Engineer: The target is a polymerase beta nucleotidyltransferase domain-containing protein from Bacillota.

Target sequence: MTSNFISVETIMEKITPIFEKYPINKAILFGSYAKGDATINSDVDLYIDTNGKLRGLDFVGLLEILVNTLEMDIDLIDKSHIEQDSLIMQEIENGGMVIYEKSKDYSKDN

Starting nanobody: EVQLVESGGGVVQPGGSLRLSCAASGFTLSDRSMYWYRQAAGIERELIASITKYGITIYADSVKGRFTISRDNSENTMYLQMNSLRAEDTGLYYCVKVVPNARASGGIGRVWGQGTLVTVSS

In silico complex, binder last:
């Protein structure tokens, strides 16, 4: 084993080109990586906002790509998977770190 | 060492039910995301259900409302309850765990069980 866990900077670097290919508006890192408490055995906890467009097979495809690219255990949660007043959503909102947000290239303004 | 053993497959008629089991060893199942895949003959494997360590469940549209993931933490076992089975549900069913920096039995970063066969036929 040459490396036992990954930096947030490396996570951002590796996920950005992947997320540009998906209908993902925003991704928030939470859990131990967002708190700065990550260890060798920590998974990467990611919350993504797809406005419900990434379901079923596409979600699994995204997860498989992320696992292969980061070589980490990844807990990937979509906005539609959780209730907005849940404890996990409070953790994401209060302690999460935004690590990806869709470009502000507004050629696609509504 | 991470190992997964599926069981509970069999032959049922359309409309019938089965409960598949995934016994895990080498890790605490409730600490990780876990997955159910299936593979029909001549088709690529398909994710049909997953459960996060937070207990959040996700289902493919093809099984939503008919299949339910659960787990028994005291037995370190995950289940897939399959109801209202259809011929299209026939296939080999696998549970899967992603492993960090690990030797995977069935691919890079993944451990697969051996599979359990479900046949839905009249």
């Amino acid at each position: 084993m040459t490396s036992n866990f990954i930096s947030v900077e490396t996570i951002m670097e590796k996920i950005t080109p992947i997320f540009e290919k998906y209908p993902i508006n925003k991704a928030i890192l939470f859990g131990s990586y967002a708190k700065g408490d990550a260890t060798i055995n920590s998974d990467v906890d990611l919350y993504i906002d797809t406005n419900g467009k990434l379901r079923g097979l596409d979600f699994v495809g995204l997860l498989e790509i992320l696992v292969n690219t980061l070589e980490m255990d990844i807990d990937l949660i979509d906005k539609s998977h959780i209730e907005q007043d849940s404890l996990i959503m409070q953790e994401i909102e209060n302690g999460g770190m935004v690590i990806y947000e869709k470009s502000k290239d507004y050629s696609k303004d509504n | 060492e991470v190992q997964l053993v599926e069981s509970g497959g069999g032959v049922v008629q359309p409309g019938g039910s089965l409960r598949l089991s995934c016994a895990a060893s080498g890790f605490t199942l409730s600490d990780r995301s876990m997955y159910w895949y299936r593979q029909a003959a001549g088709i690529e494997r398909e994710l049909i259900a997953s459960i996060t360590k937070y207990g959040i469940t996700i289902y493919a549209d093809s099984v939503k409302g008919r299949f339910t993931i659960s787990r028994d933490n005291s037995e370190n076992t995950m289940y897939l309850q399959m109801n209202s089975l259809r011929a299209e549900d026939t296939g080999l069913y696998y549970c899967v765990k992603v492993v960090p920096n690990a030797r995977a039995s069935g691919g890079i970063g993944r451990v697969w069980g051996q599979g359990t066969l479900v046949t839905v036929s009249s």

Analyst: All structures and binding outcomes discussed here are computed, not measured.

Engineer: Numbering sequentially along each chain, what does D31->N + Y35->I + R110->H do to the nanobody?

Analyst: Predicted binding is weaker, so the starting design remains our template. In CDR1, D31 grazes target D43 and Y35 rests against target L63, while R110 in CDR3 hydrogen-bonds to target N68. The shorter isoleucine and histidine may not reach those partners, but the variant has no reliable pose to show it.

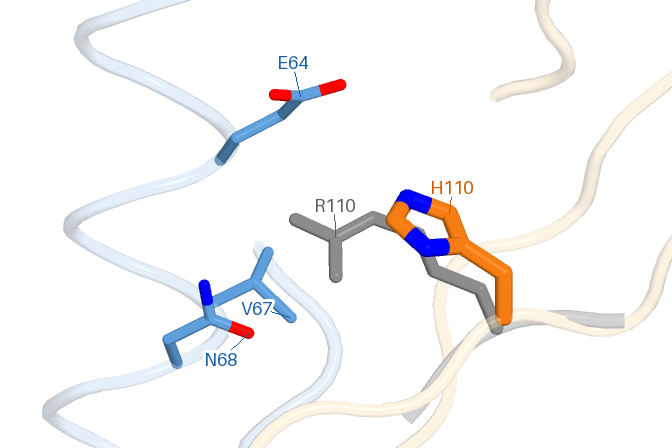
R110->H overlaid on the template's pose near target E64, V67 and N68, with the old side chain gray, the new one orange and target residues blue. Here and below, any dashes link polar atoms that lie close in one sampled model; a bond that most other predictions lack is treated as absent in the text.

Engineer: What about Y54->W + I58->V + V98->G + R110->N?

Analyst: This also weakens predicted binding. Template Y54 lies against target F30 and I88, I58 against target F59 and H81, and V98 against target V67 and D73. The new contacts are uncertain, though shrinking positions 58 and 98 plausibly sacrifices packing.

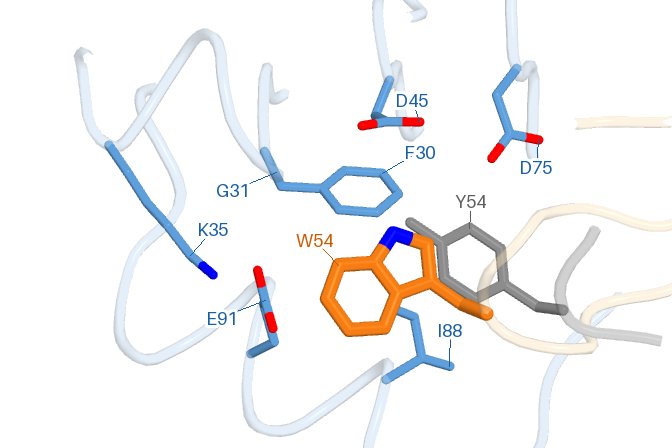
Y54->W with surrounding target residues, including F30, D45 and I88.

Engineer: And Y35->F + Y54->H + G109->A?

Analyst: Binding is expected to be weaker. Position 35 loses its hydroxyl, and position 54 gets a smaller, more polar ring beside hydrophobic target residues. G109 has no stable contact to lose. The variant cannot be placed confidently, and no single substitution can be blamed.

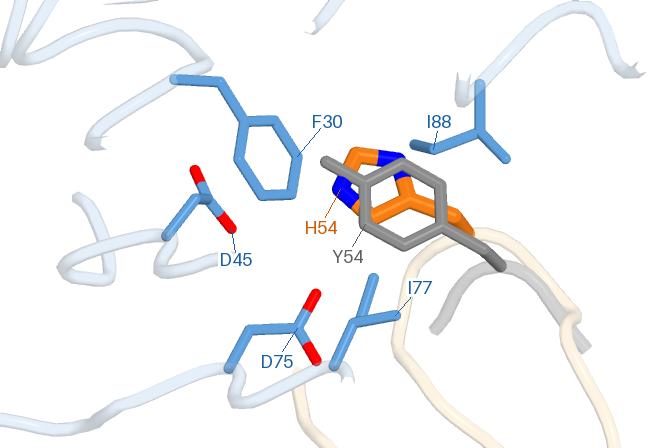
Y54->H among target F30, D45, D75, I77 and I88.

Engineer: How does R32->H + S33->A + V99->N + G109->F fare?

Analyst: Predicted binding is much stronger, and this becomes the template. F109 packs against target V67 and E71, where glycine offers no side chain, and N99 brushes that same glutamate. H32 gives up arginine's salt bridge to target D73 and its bond to the target N41 backbone. A33 trades serine's hydrogen bond to target D75 for a backbone bond to target D73.

In CDR2, K53 gains a salt bridge and a backbone bond to target D75, and Y54 bonds to target D45. The added aromatic packing and rearranged polar contacts may both help, but their effects cannot be separated.

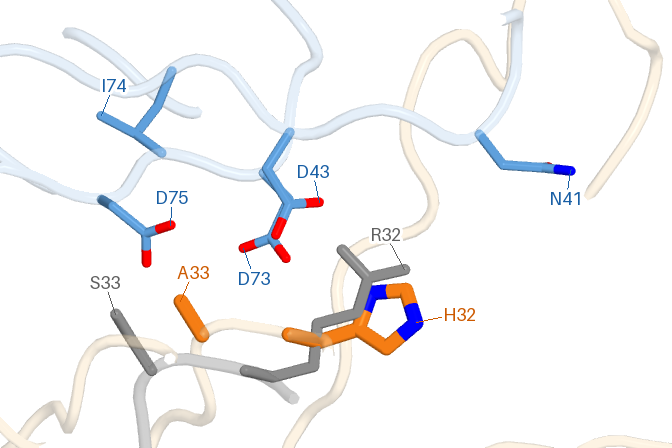
S33->A + R32->H beside target N41, D43, D73, I74 and D75.

Engineer: From there, what happens with S50->L + Y54->M + I58->M + S105->M?

Analyst: Modelled binding is far weaker, with no dependable pose. Both serines make only glancing contact in the template. Y54, however, nestles among target F30, I77 and I88, and I58 covers target F59, V60 and L63. Flexible methionine may fit these surfaces poorly, and it cannot replace tyrosine's hydrogen bond.

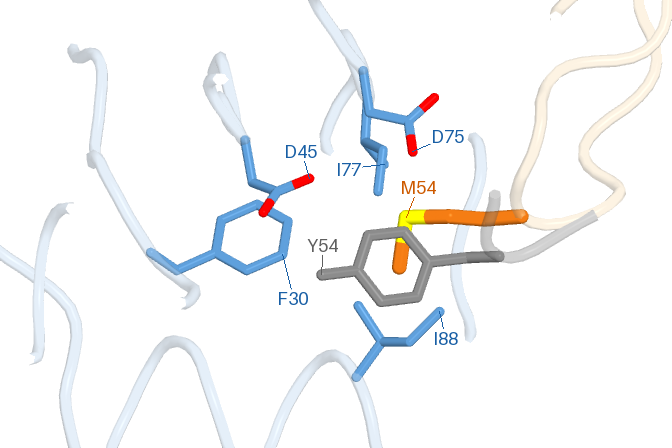
Y54->M with target F30, D45, D75, I77 and I88.

Engineer: What of Y54->T + I58->A + R103->K?

Analyst: It gives much weaker predicted binding. Threonine and alanine remove much of the CDR2 packing surface. Lysine keeps the charge with which R103 pairs with target E71, but the pose is too uncertain to say whether that bridge survives.

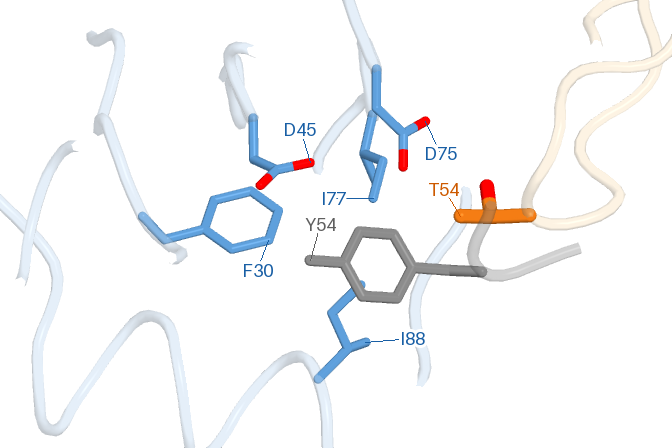
Y54->T near target F30, D45, D75, I77 and I88.

Engineer: And K53->G + V98->I + N101->F?

Analyst: The prediction is far weaker binding, without a trustworthy pose. Glycine removes the lysine that bridges target D45 and D75. In CDR3, N101 hydrogen-bonds to the backbone of target I6 and I40, which a phenyl ring cannot do. Either loss could matter, as could the extra bulk at 98.

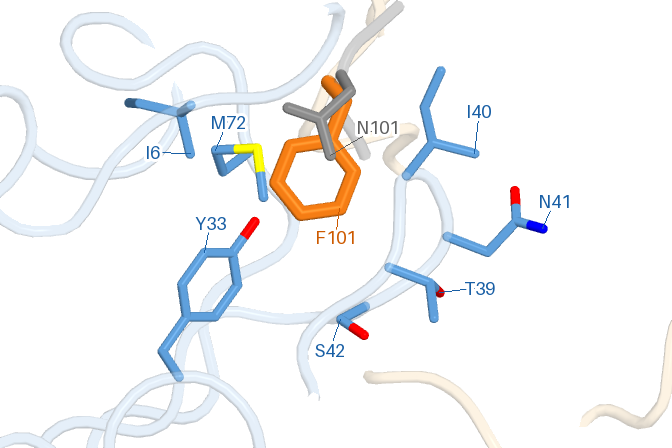
N101->F overlaid on the template's pose, near target residues including I6, I40 and M72.

Engineer: How about K53->R + V98->Y + F109->D?

Analyst: Again, predicted binding is much weaker. The new contacts are unresolved, but aspartate would replace the ring lying on target V67 and E71 with a charge likely to repel that glutamate. Arginine keeps the positive charge at 53, though both it and Y98 need more room.

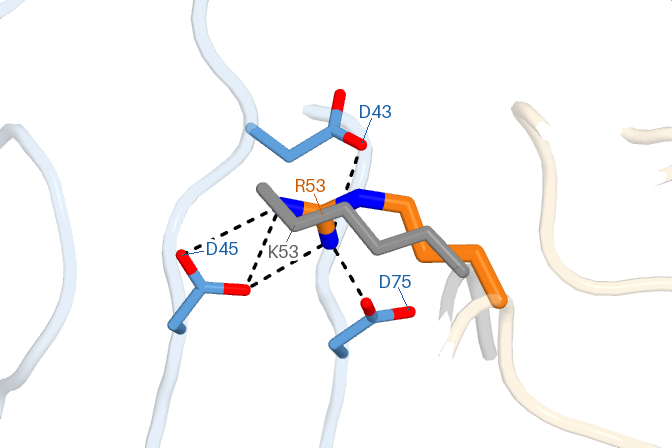
K53->R beside target D43, D45 and D75.

Engineer: What does D31->S + N99->D + R110->K do?

Analyst: It strengthens predicted binding and becomes the template. Locally, little changes: S31 still grazes target D43, D99 loses a faint contact with target E71, and K110 keeps the bond to target N68. Elsewhere, H32 and the A33 backbone gain hydrogen bonds to target D43, and framework L47 reaches target L63, while V98 and P100 lose some packing. The benefit may therefore be indirect.

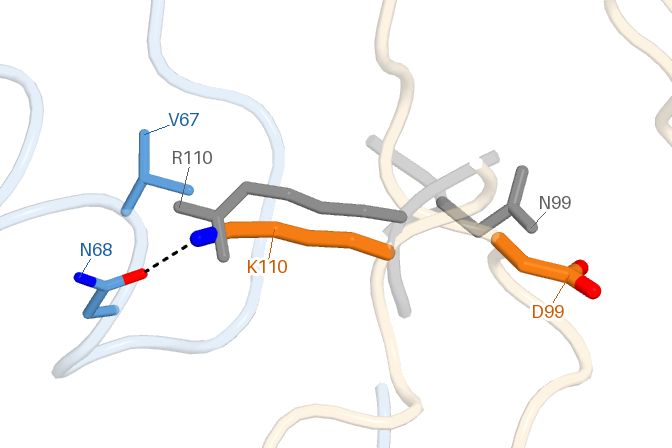
R110->K + N99->D, shown with target V67 and N68.

Engineer: Next, A33->M + Y35->R + P100->M?

Analyst: Much weaker binding is predicted, and no pose is convincing. Template Y35 does two jobs, packing against target L63 and V67 while hydrogen-bonding to target D73 and the target I74 backbone. Arginine is unlikely to reproduce both. A33 and P100 bond through their backbones to target D43 and N4 respectively, an arrangement methionines might disturb.

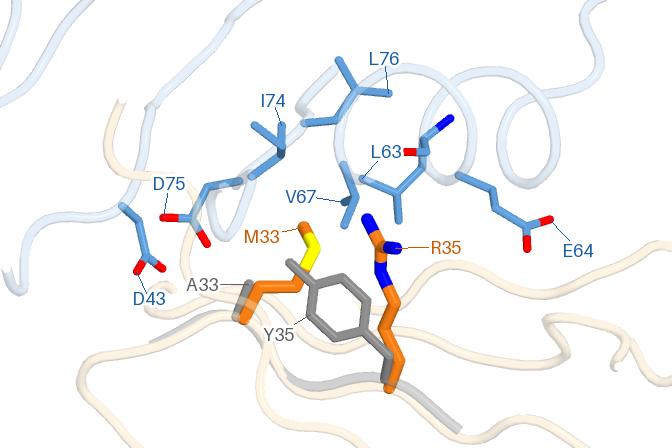
Y35->R + A33->M overlaid on the template's pose, near target residues including D43, L63, V67 and I74.

Engineer: And S31->D + I56->V + I108->S + K110->R?

Analyst: Predicted binding is stronger, making this the template. Positions 31 and 110 return to their starting residues with the same partners. V56 keeps isoleucine's packing against target I77 and H81, and position 108 has no steady contact before or after. K53 even loses its salt bridge to target D75, so the contacts do not explain the gain.

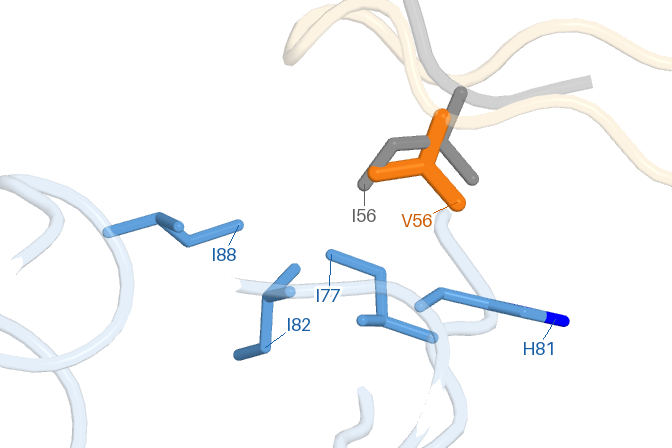
I56->V beside target I77, H81, I82 and I88.

Engineer: What comes of T52->N + V56->I + V98->Y + R103->T?

Analyst: Computed binding is far weaker. N52 still lies against target D75, and I56 adds target I82. However, Y98 holds target D73 without valine's packing against target M72, and T103 loses arginine's contacts with target N4 and E71. H32 and A33 also lose their bonds to target D43. These losses appear to outweigh the added contacts.

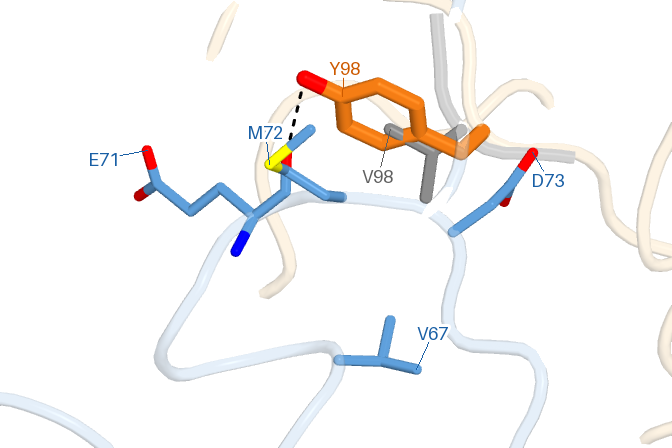
V98->Y with target V67, E71, M72 and D73.

Engineer: How does T52->N + V98->R + A104->W + R110->K compare?

Analyst: Its predicted binding is much weaker, and its placement is unclear. Large side chains replace V98, which sits against target M72 and D73, and A104, which skims target N4. Crowding is plausible. Every variant that replaces V98 does worse, although each carries other substitutions too.

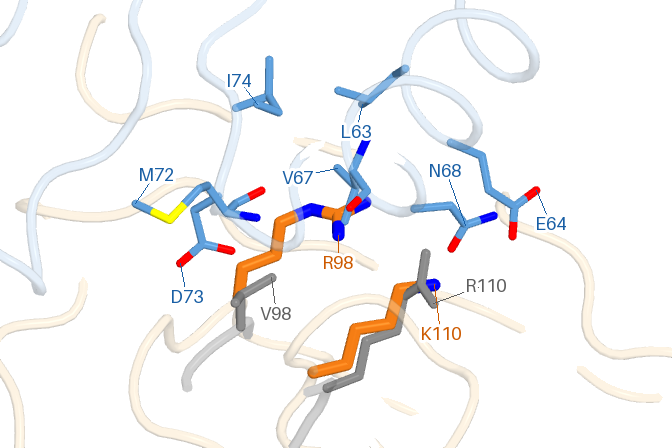
V98->R + R110->K overlaid on the template's pose, near target residues including V67, N68, M72 and D73.

Engineer: What about T52->I + Y54->F + V56->A + R110->H?

Analyst: Expected binding is far weaker. Phenylalanine keeps the ring at 54 but lacks the hydroxyl for target D45. Alanine offers less surface to target I77 and H81, and histidine may fall short of target N68. With no reliable pose, these remain inferences.

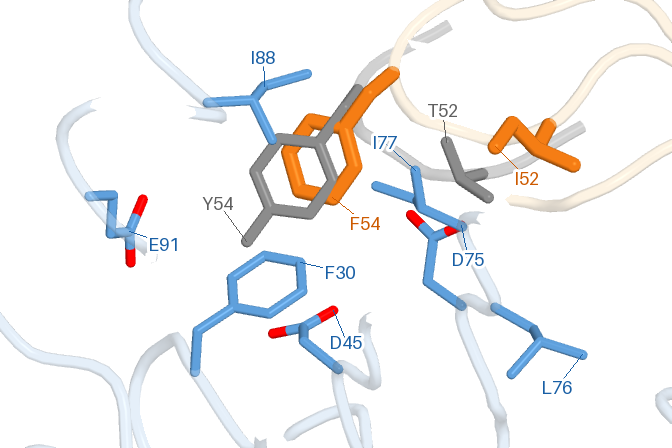
Y54->F + T52->I among target residues including F30, D45, D75 and I77.

Engineer: And A33->S + T52->N + R103->V?

Analyst: Binding comes out weaker in the prediction. S33 hydrogen-bonds to target D73, I74 and D75, and N52 retains threonine's packing. But positions 32 and 33 lose their bonds to target D43, and V103 no longer holds target N4 and E71. New hydrogen bonds need not help when others are displaced.

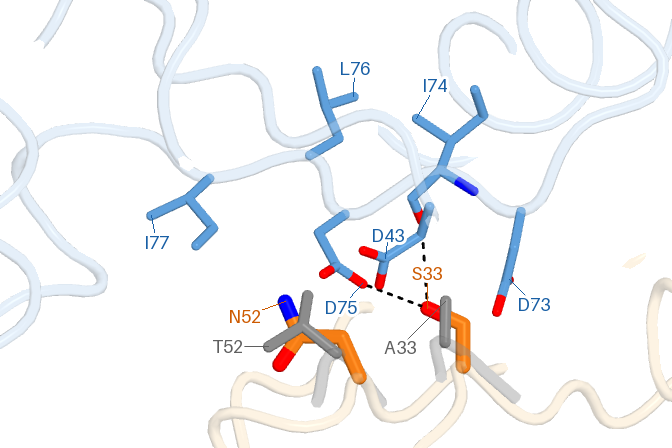
A33->S + T52->N near target residues including D43, D73, I74 and D75.

Engineer: What happens with Y54->H + K97->N + P100->Y + F109->L?

Analyst: Predicted binding is much weaker, with no settled pose. Asparagine cannot keep K97's salt bridge to target D73, and tyrosine replaces the compact proline lying against target I40. H54 and L109 also offer smaller packing surfaces than the rings they replace. Any of these could contribute.

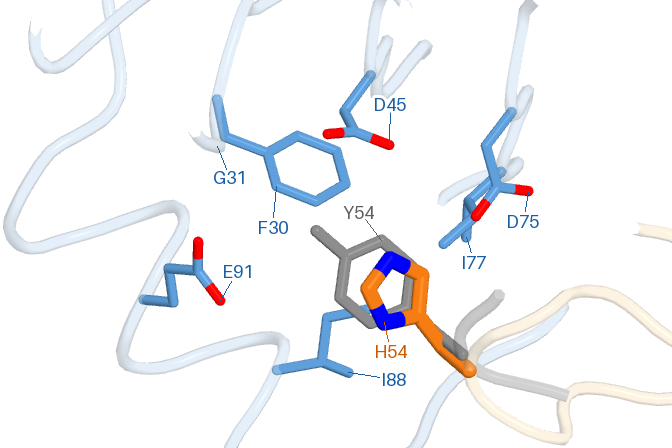
Y54->H with target residues including F30, D45, I77 and I88.

Engineer: Which design ranks highest overall?

Analyst: The template formed by S31->D + I56->V + I108->S + K110->R, with predicted binding far stronger than the start and a confidently modelled interface. Its net changes are R32->H + S33->A + I56->V + V99->D + I108->S + G109->F.

Final sequence: EVQLVESGGGVVQPGGSLRLSCAASGFTLSDHAMYWYRQAAGIERELIASITKYGVTIYADSVKGRFTISRDNSENTMYLQMNSLRAEDTGLYYCVKVDPNARASGGSFRVWGQGTLVTVSS

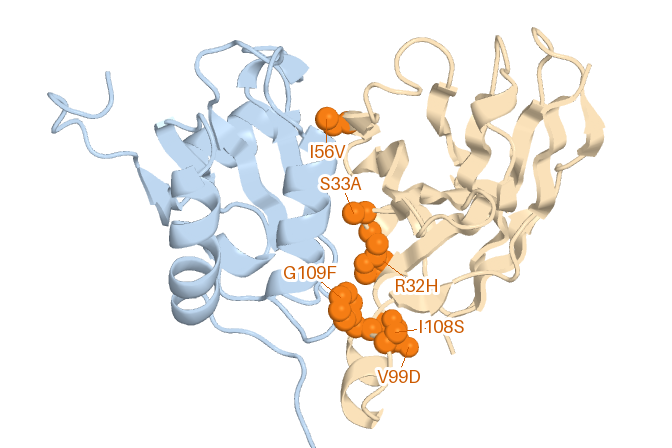
The whole final complex, with the target pale blue, the binder pale orange and side chains that differ from the start as orange spheres.

Engineer: So what does this target want from a binder?

Analyst: The predictions favor hydrogen-bond donors and positive charges facing its aspartates: H32 and the backbone of a small A33 at target D43, K53 at target D45, and K97 at target D73. Tyrosines at 35 and 54 link this acidic patch to neighboring hydrophobic surfaces.

Elsewhere, they favor aliphatic L47 and I58 against target V60 and L63, V56 against target I77, and aromatic F109 over target V67 and E71. Y37 bonds to target E64, arginine or lysine at 110 reaches target N68, and compact V98 and P100 join the long R103 in CDR3's contacts.

They disfavor replacing the tyrosines at 35 or 54, shrinking I58, resizing V98, removing the charges at 53 or 97, or putting an acid at 109. Since the substitutions come in groups, each individual preference is an inference.